The target was an acyl carrier protein from Actinomycetes.

Target sequence: MSTQLTLDELKEFLARAVGEDESVDLDGDVLDTNLMDLGFDSLAIIDTTSRLERHFKIKIPESAAADIETPRHLLDLVNQQVALAGSTV

Starting antibody Fv, numbered sequentially along each chain: VH: QVQLVQSGAEVKKPGASVKVSCKASGYTFEDSRINWMRQAPGQGLEWMGWINTFDGDTTYADKFQGRVTFTLDTSISTAYMELSRLRSDDTAVYYCARYPLAVESVEDLNEIWGQGTLVTVSS VL: DVVMTQSPLSLPVTLGQPASISCRSSQSLDFFDGLNLLHWYLQKPGQSPQLLIYLASYRFSGVPDRFSGSGSGTDFTLKISRVEAEDVGVYYCMQGLQLPPTFGQGTKLEIK

Modelled complex:
């Protein structure tokens, strides 16, 4: 089964990182919008990253995690790690 | 440098169990995934499953579900594969292979295989 | 399960000549950003398998540049520009896209 993270799935993970009483607009083309500008503080990004690691059974390098600024950065980083996890046996 | 050393060859009777060890020589045992494969004589490679060393989470190939168990002893940097209810078609060389889970770039991939453990199942 | 089909299964080659091995998958191995989860291994006589090419075209550390991989989707090729004696063994392709990871039947390369 494909294990690629999609943008729609990423939006679901991001939405869970904010409280239910908080409104975050993830509709439209948000792929290259800064996550802080979308309403996600560093704790929300860390929480989302940790949940993605557990879901996909991957580890995200700490140096690469420091460069996460946009949904595209996070999406690409996760999918690169998923691809590398499938490259060895 | 990381090295994987597997336990020695085993001869078993049908119905028995075997436990193969895979000891890592290196410093960062918890940052990897240990895969288990086997190769029957004159045959190709067959994936059995993996275990993540950072949390012990396992994934087993459906063919082996219910007969195989992967475990860790992190205090001695060792992974184990136990296969139960052995039968003659389980005769194979069993391999462990490790790769790190947090690779900085595609060019930094590092994969290491153990030397293999022959398990012979005969009556 | 994704079926991996290699051809040829036996490949006698004259030293110094090129060699080419084909691998075909029963489903597309295209994943993300053009990456294909197709890998090539060499098992030399009496040894463990060793990774040669990963993600269809990346050479693993220490692999000579006479080895190259190409292809996408369902069709992949491993090429050796000039075969050397140390290249003898069985070559396997493997897909890592879907569980279980699956291997081709192998291609035995021999010097004739």
């Amino acid at each position: 089964m494909s294990t690629q993270l999609t943008l729609d799935e990423l939006k679901e993970f991001l939405a869970r990182a904010v409280g239910e009483d908080e409104s975050v607009d993830l509709d439209g083309d948000v792929l290259d919008t800064n996550l802080m500008d979308l309403g996600f503080d560093s704790l929300a990004i860390i929480d989302t990253t940790s949940r993605l690691e557990r879901h996909f059974k991957i580890k995200i390098p700490e140096s690469a995690a420091a460069d996460i600024e946009t949904p595209r950065h996070l999406l690409d980083l996760v999918n690169q790690q998923v691809a590398l996890a499938g490259s060895t046996v | 440098q990381v090295q994987l050393v597997q336990s020695g060859a085993e001869v078993k009777k049908p119905g028995a169990s075997v436990k193969v060890s895979c000891k890592a020589s290196g410093y960062t045992f918890e940052d990897s995934r240990i895969n288990w494969m086997r190769q029957a004589p004159g045959q190709g490679l067959e994936w059995m499953g993996w275990i993540n060393t950072f949390d012990g989470d396992t994934t087993y190939a459906d063919k082996f579900q219910g007969r195989v168990t992967f475990t860790l002893d992190t205090s001695i940097s060792t992974a184990y594969m136990e296969l139960s209810r052995l039968r003659s078609d389980d005769t194979a060389v069993y391999y462990c292979a490790r790769y790190p889970l947090a690779v900085e770039s595609v060019e930094d991939l590092n994969e290491i295989w153990g030397q293999g453990t022959l398990v012979t199942v005969s009556s | 399960d994704v079926v991996m089909t290699q051809s040829p299964l036996s490949l006698p080659v004259t030293l110094g000549q090129p060699a080419s091995i084909s691998c075909r998958s029963s489903q597309s191995l295209d994943f993300f950003d053009g990456l294909n989860l197709l890998h090539w291994y060499l098992q030399k006589p009496g040894q463990s398998p060793q990774l040669l090419i990963y993600l269809a075209s990346y050479r693993f550390s220490g692999v000579p540049d006479r080895f190259s991989g190409s292809g996408s989707g369902t069709d992949f090729t491993l090429k050796i520009s000039r075969v050397e004696a140390e290249d003898v063994g069985v070559y396997y392709c493997m897909q890592g896209l879907q569980l279980p990871p699956t291997f081709g039947q192998g291609t035995k390369l021999e010097i004739k």

All structures and binding effects here were predicted, not measured, and experiments might show otherwise.

## Step 1: Light-chain Y54F

Y54F removed the hydroxyl from light-chain Tyr54, a framework residue with no consistent target contact. Predicted affinity was essentially unchanged, and the parent was kept. Phenylalanine did not engage the target either, so the hydroxyl probably contributed little.

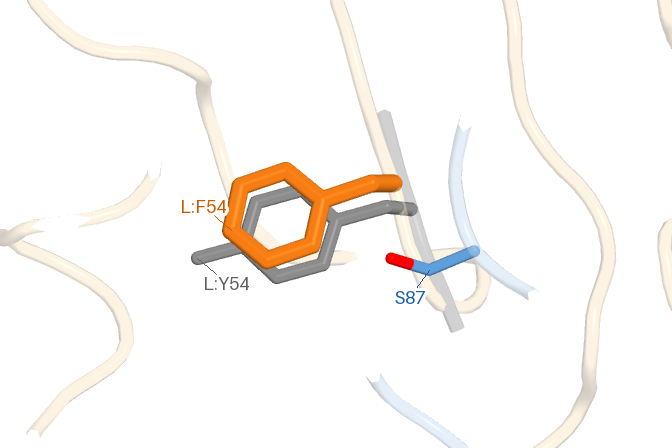
Light-chain Y54F and target Ser87, with the old side chain in gray, the new one in orange and the target in blue. Dashes in these pictures mark polar contacts in a single prediction; the text follows the consensus of the predictions, so the two can differ.

## Step 2: Light-chain F31L/Q98V

Light-chain Phe31 in CDR-L1 lay against target Gln4, Val82 and Ala83, its backbone hydrogen-bonded to Gln4, while Gln98 in CDR-L3 touched target Met1. F31L/Q98V was expected to reduce affinity sharply and was dropped. The variant could not be placed reliably on the target. Leucine may have covered less of this patch than the ring, though either substitution could have been responsible.

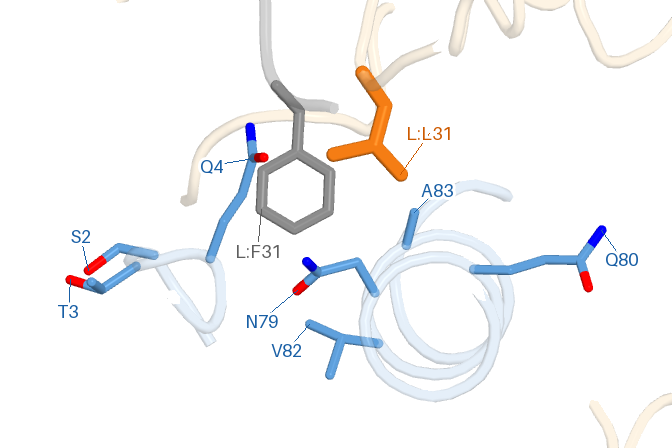
Light-chain F31L with target residues including Gln4, Val82 and Ala83.

## Step 3: Light-chain F32R

F32R put a positive charge in place of light-chain Phe32, a CDR-L1 residue resting on Asp76 and Asn79 of a target helix. Predicted affinity was lower, so the parent stayed. The binding mode was uncertain, but the result suggested that a flat ring suited this surface better than a flexible cation, despite the nearby aspartate.

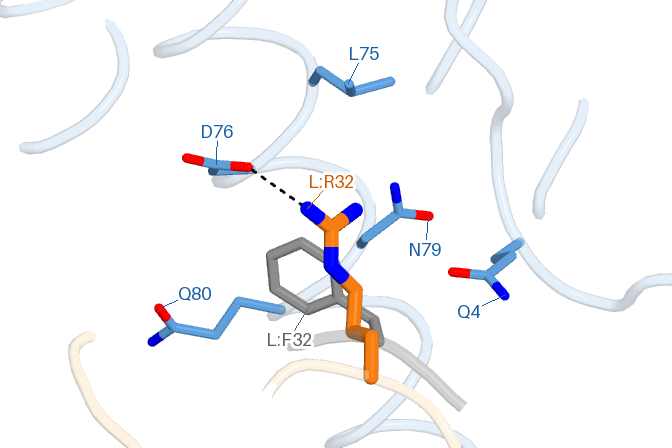
Light-chain F32R with target Gln4, Leu75, Asp76, Asn79 and Gln80.

## Step 4: Light-chain L35I/L37F

In CDR-L1, light-chain Leu35 grazed target Ala83 and Leu37 sat against it. With L35I/L37F, predicted affinity was far lower, and the pair was discarded. No dependable complex emerged. A larger ring or altered branching may have crowded the helix, but the two effects were not separated.

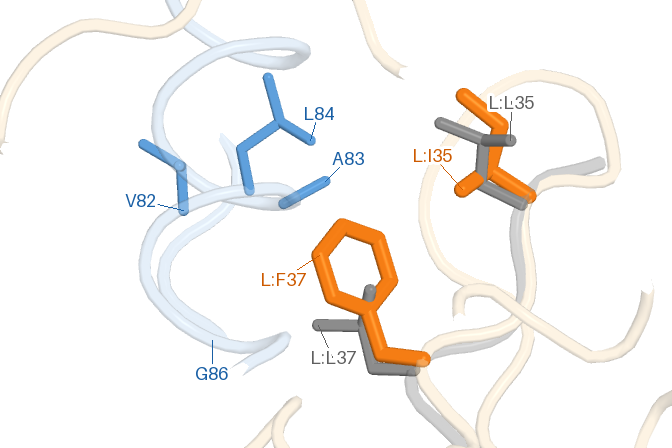
Light-chain L35I/L37F laid onto the parent's pose, with target Val82, Ala83, Leu84 and Gly86.

## Step 5: Heavy-chain N35W

N35W enlarged heavy-chain Asn35 in CDR-H1, which touched the target's last residue, Val89. Predicted affinity held about level, and the parent was retained. The pose shifted: heavy-chain Trp35 met target Gly86 and Trp50 met target Ser87, while hydrogen bonds formed to target Lys59 and Thr88. Heavy-chain Met37 and Trp113 lost Val89, and Tyr99 lost its packing against target Ala85. Gains and losses plausibly cancelled.

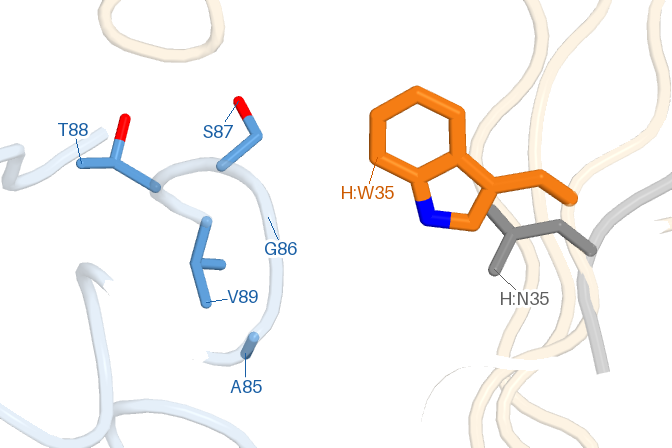
Heavy-chain N35W with target residues Ala85 through Val89.

## Step 6: Light-chain F32Y

F32Y added a hydroxyl to light-chain Phe32, the ring on target Asp76 and Asn79. The substitution was expected to enhance affinity, and this variant became the parent. Tyr32 kept those contacts, reached target Gln4 and Leu75, and hydrogen-bonded to Asp76, although light-chain Gln98 lost target Met1. Unlike arginine, tyrosine apparently offered the carboxylate a donor while preserving aromatic packing.

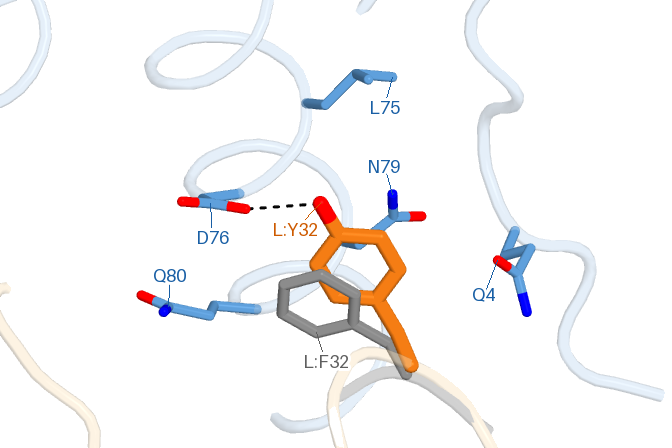
Light-chain F32Y with target Gln4, Leu75, Asp76, Asn79 and Gln80.

## Step 7: Light-chain Y32N/L97Y

Y32N/L97Y replaced light-chain Tyr32, with its helix packing and bond to target Asp76, and Leu97 in CDR-L3, whose backbone paired with that of target Ser2. Predicted affinity was much lower, and neither substitution was kept. No reliable pose was found. Losing the ring was a likely cause, consistent with F32R, but added bulk at position 97 could also have mattered.

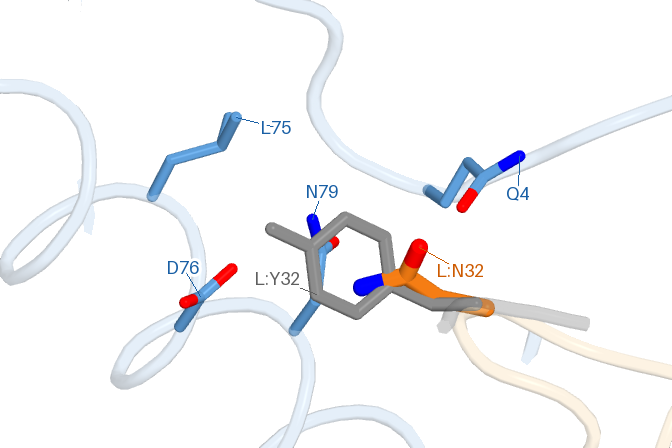
Light-chain Y32N with target Gln4, Leu75, Asp76 and Asn79.

## Step 8: Heavy-chain D57P, light-chain L37N

Heavy-chain Asp57 in CDR-H2 formed a salt bridge with target Lys57, and light-chain Leu37 contacted target Ala83 and Ser87. Together, D57P/L37N was expected to reduce affinity greatly, so the parent stood. The bound arrangement was unresolved. Proline removed a charge and restricted the backbone, while asparagine made a nonpolar contact residue polar; either might explain the loss.

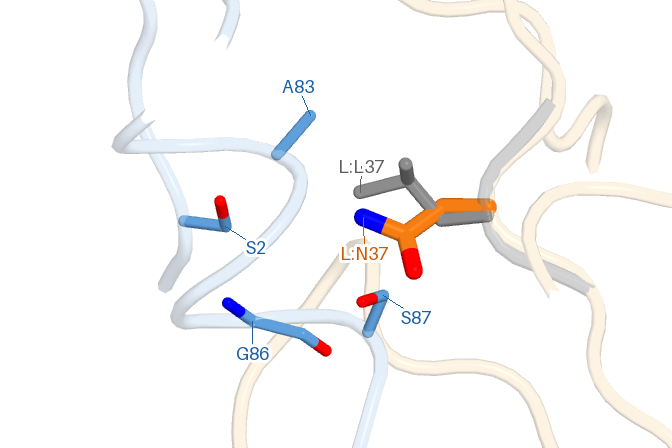
Light-chain L37N with target Ser2, Ala83, Gly86 and Ser87.

## Step 9: Heavy-chain E111V, light-chain F31Q

Heavy-chain Glu111 in CDR-H3 touched target Val89, while light-chain Phe31 now spanned target Ser2, Gln4, Asn79, Val82 and Ala83. E111V/F31Q gave far lower predicted affinity and was set aside. Its contacts could not be assigned with confidence. As in step 2, suspicion fell on removal of the Phe31 ring, although neither step isolated it.

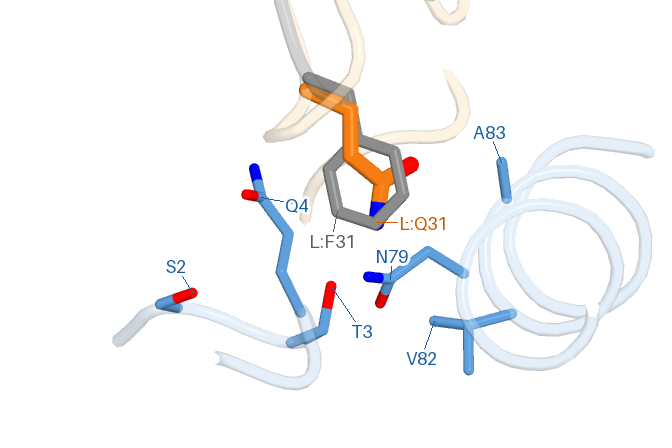
Light-chain F31Q with target residues including Gln4, Asn79, Val82 and Ala83.

## Step 10: Heavy-chain E104L, light-chain L55V

Heavy-chain Glu104 in CDR-H3 lay against target Pro61 and hydrogen-bonded to Ser63; light-chain Leu55 in CDR-L2 contacted target Leu84. Predicted affinity was lower for E104L/L55V, which was not carried forward. Leu104 kept Pro61 but could not bond to Ser63, and the shorter Val55 scarcely reached Leu84. One or both losses probably outweighed a new contact between light-chain Leu99 and target Met1.

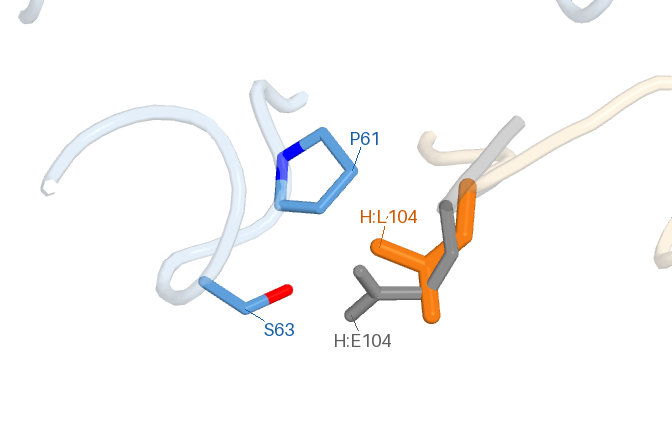
Heavy-chain E104L with target Pro61 and Ser63.

## Step 11: Heavy-chain L101I/E111R

L101I/E111R altered CDR-H3, where heavy-chain Leu101 touched target Lys59 and Glu111 touched target Val89. Little change in affinity was predicted, and the parent remained. Ile101 kept its contact and added a backbone hydrogen bond with Lys59, while Arg111 bonded to the backbone of target Leu84. Lost contacts with target Ser87 and Val89 may have offset these gains.

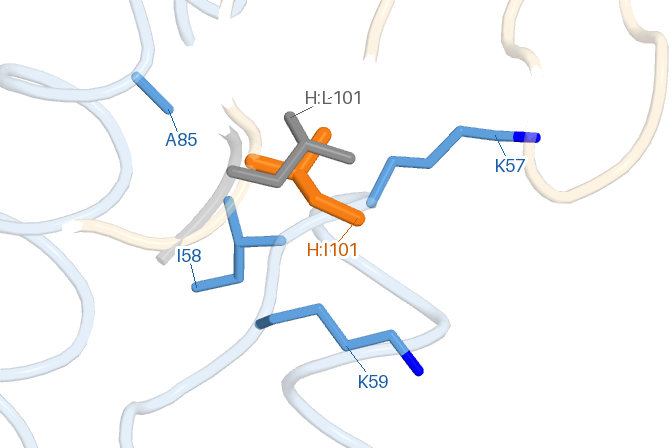
Heavy-chain L101I with target Lys57, Ile58, Lys59 and Ala85.

## Step 12: Heavy-chain N35M

N35M exchanged heavy-chain Asn35, which touched target Val89, for a longer, nonpolar residue. Predicted affinity was about the same, so the parent was kept. Met35 made no lasting contact, and heavy-chain Met37, Glu111 and Trp113 lost Val89, while light-chain Gln98 regained target Met1. Together with N35W, this suggested that the original packing around Val89 was dispensable.

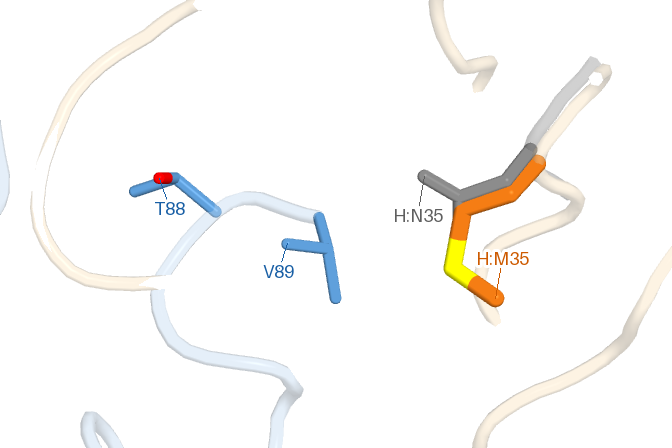
Heavy-chain N35M with target Thr88 and Val89.

## Step 13: Light-chain D33N

D33N neutralized light-chain Asp33 in CDR-L1, which sat near the similarly charged target Asp76. The substitution was expected to leave affinity much as it was and was not adopted. Asn33 only brushed Asp76. Elsewhere, heavy-chain Trp113 bonded to the backbone of target Val89, and light-chain Phe31 lost target Ser2. Any repulsion between the aspartates was probably minor.

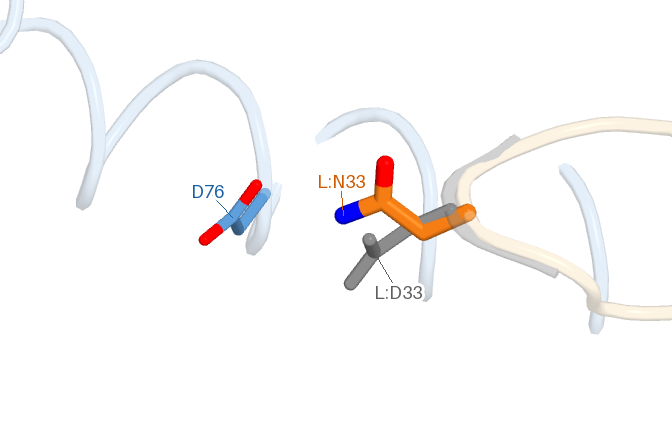
Light-chain D33N with target Asp76.

## Step 14: Heavy-chain A102G/V106I

In CDR-H3, heavy-chain Ala102 touched target Lys59 and Pro61, and Val106 touched target Leu84. Predicted affinity was higher with A102G/V106I, which became the parent. The Gly102 backbone hydrogen-bonded to target Gln81, Ile106 reached target Gln80 as well as Leu84, and light-chain Phe103 gained contact with target Val89. Glycine may have let the loop settle closer while isoleucine extended the packing, but neither was tested alone.

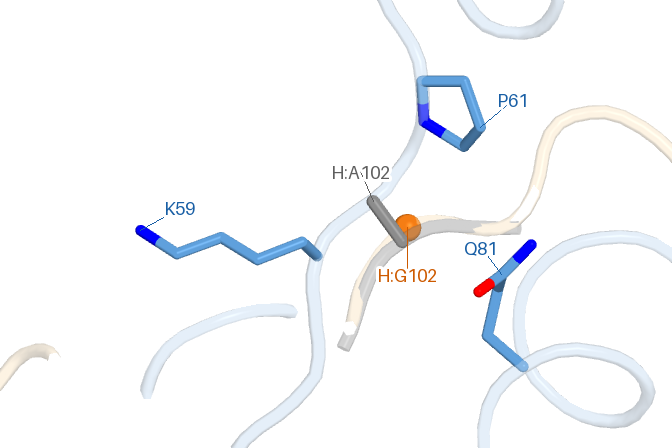
Heavy-chain A102G with target Lys59, Pro61 and Gln81.

## Step 15: Heavy-chain N52L/Y99R

Heavy-chain Asn52 in CDR-H2 grazed target Lys57, while Tyr99 in CDR-H3 contacted target Ala85 and Thr88 and bonded to the Ala85 backbone. N52L/Y99R was expected to enhance affinity and was carried forward. Leu52 lay against Lys57, and Arg99 touched Ala85 and bonded to the backbone of target Leu84. Target Lys59 gained contact with heavy-chain Asp31 and a backbone bond with Gly102. Heavy-chain Asp55 lost a salt bridge to Lys57, and Ile106 and Leu109 lost target Gln80 and Thr88, respectively.

Leucine plausibly suited the lysine's aliphatic stem, and arginine the exposed carbonyls at the helix end, though their separate contributions were unknown.

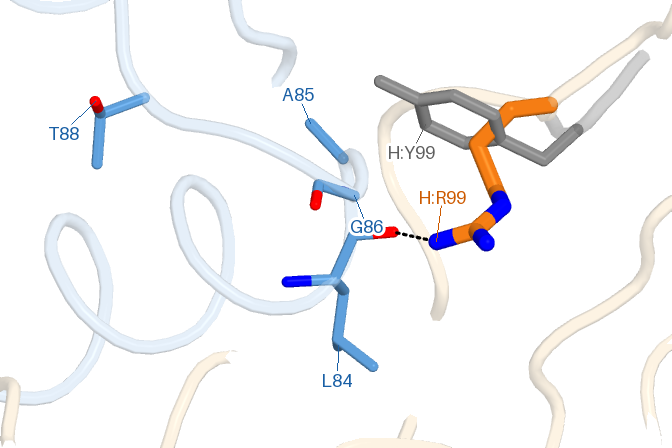
Heavy-chain Y99R with target Leu84, Ala85, Gly86 and Thr88.

## The design and the target's preferences

The best design combined light-chain F32Y with heavy-chain N52L/Y99R/A102G/V106I. Its predicted affinity was far higher than the starting design's, and its interface was modelled with confidence.

Final sequence: VH: QVQLVQSGAEVKKPGASVKVSCKASGYTFEDSRINWMRQAPGQGLEWMGWILTFDGDTTYADKFQGRVTFTLDTSISTAYMELSRLRSDDTAVYYCARRPLGVESIEDLNEIWGQGTLVTVSS VL: DVVMTQSPLSLPVTLGQPASISCRSSQSLDFYDGLNLLHWYLQKPGQSPQLLIYLASYRFSGVPDRFSGSGSGTDFTLKISRVEAEDVGVYYCMQGLQLPPTFGQGTKLEIK

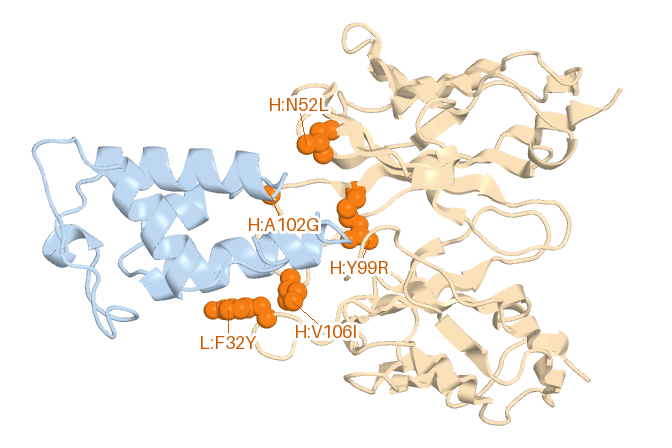
The final complex, with the target in pale blue, the binder in pale orange and side chains that differ from the start as orange spheres.

On the light chain, the predictions favored aromatic residues against target Gln4 and the helix from Leu75 to Ala83. The clearest case was Tyr32, which supplied both a ring and a donor for target Asp76. Paired substitutions also supported keeping light-chain Phe31, Leu37 and Leu55.

On the heavy chain, again on paired evidence, they favored a nonpolar Leu52 and acidic Asp57 around target Lys57, and Arg99 as a donor at the helix end. They also favored a small Gly102 bonding through its backbone, an aliphatic Ile106, and Glu104 as an acceptor for target Ser63.

Repacking around target Val89 or neutralizing light-chain Asp33 brought no predicted benefit. The predictions argued against removing the rings at light-chain positions 31 and 32 and, more tentatively, against making light-chain Leu37 bulky or polar, or giving up the acidic side chains at heavy-chain positions 57 and 104.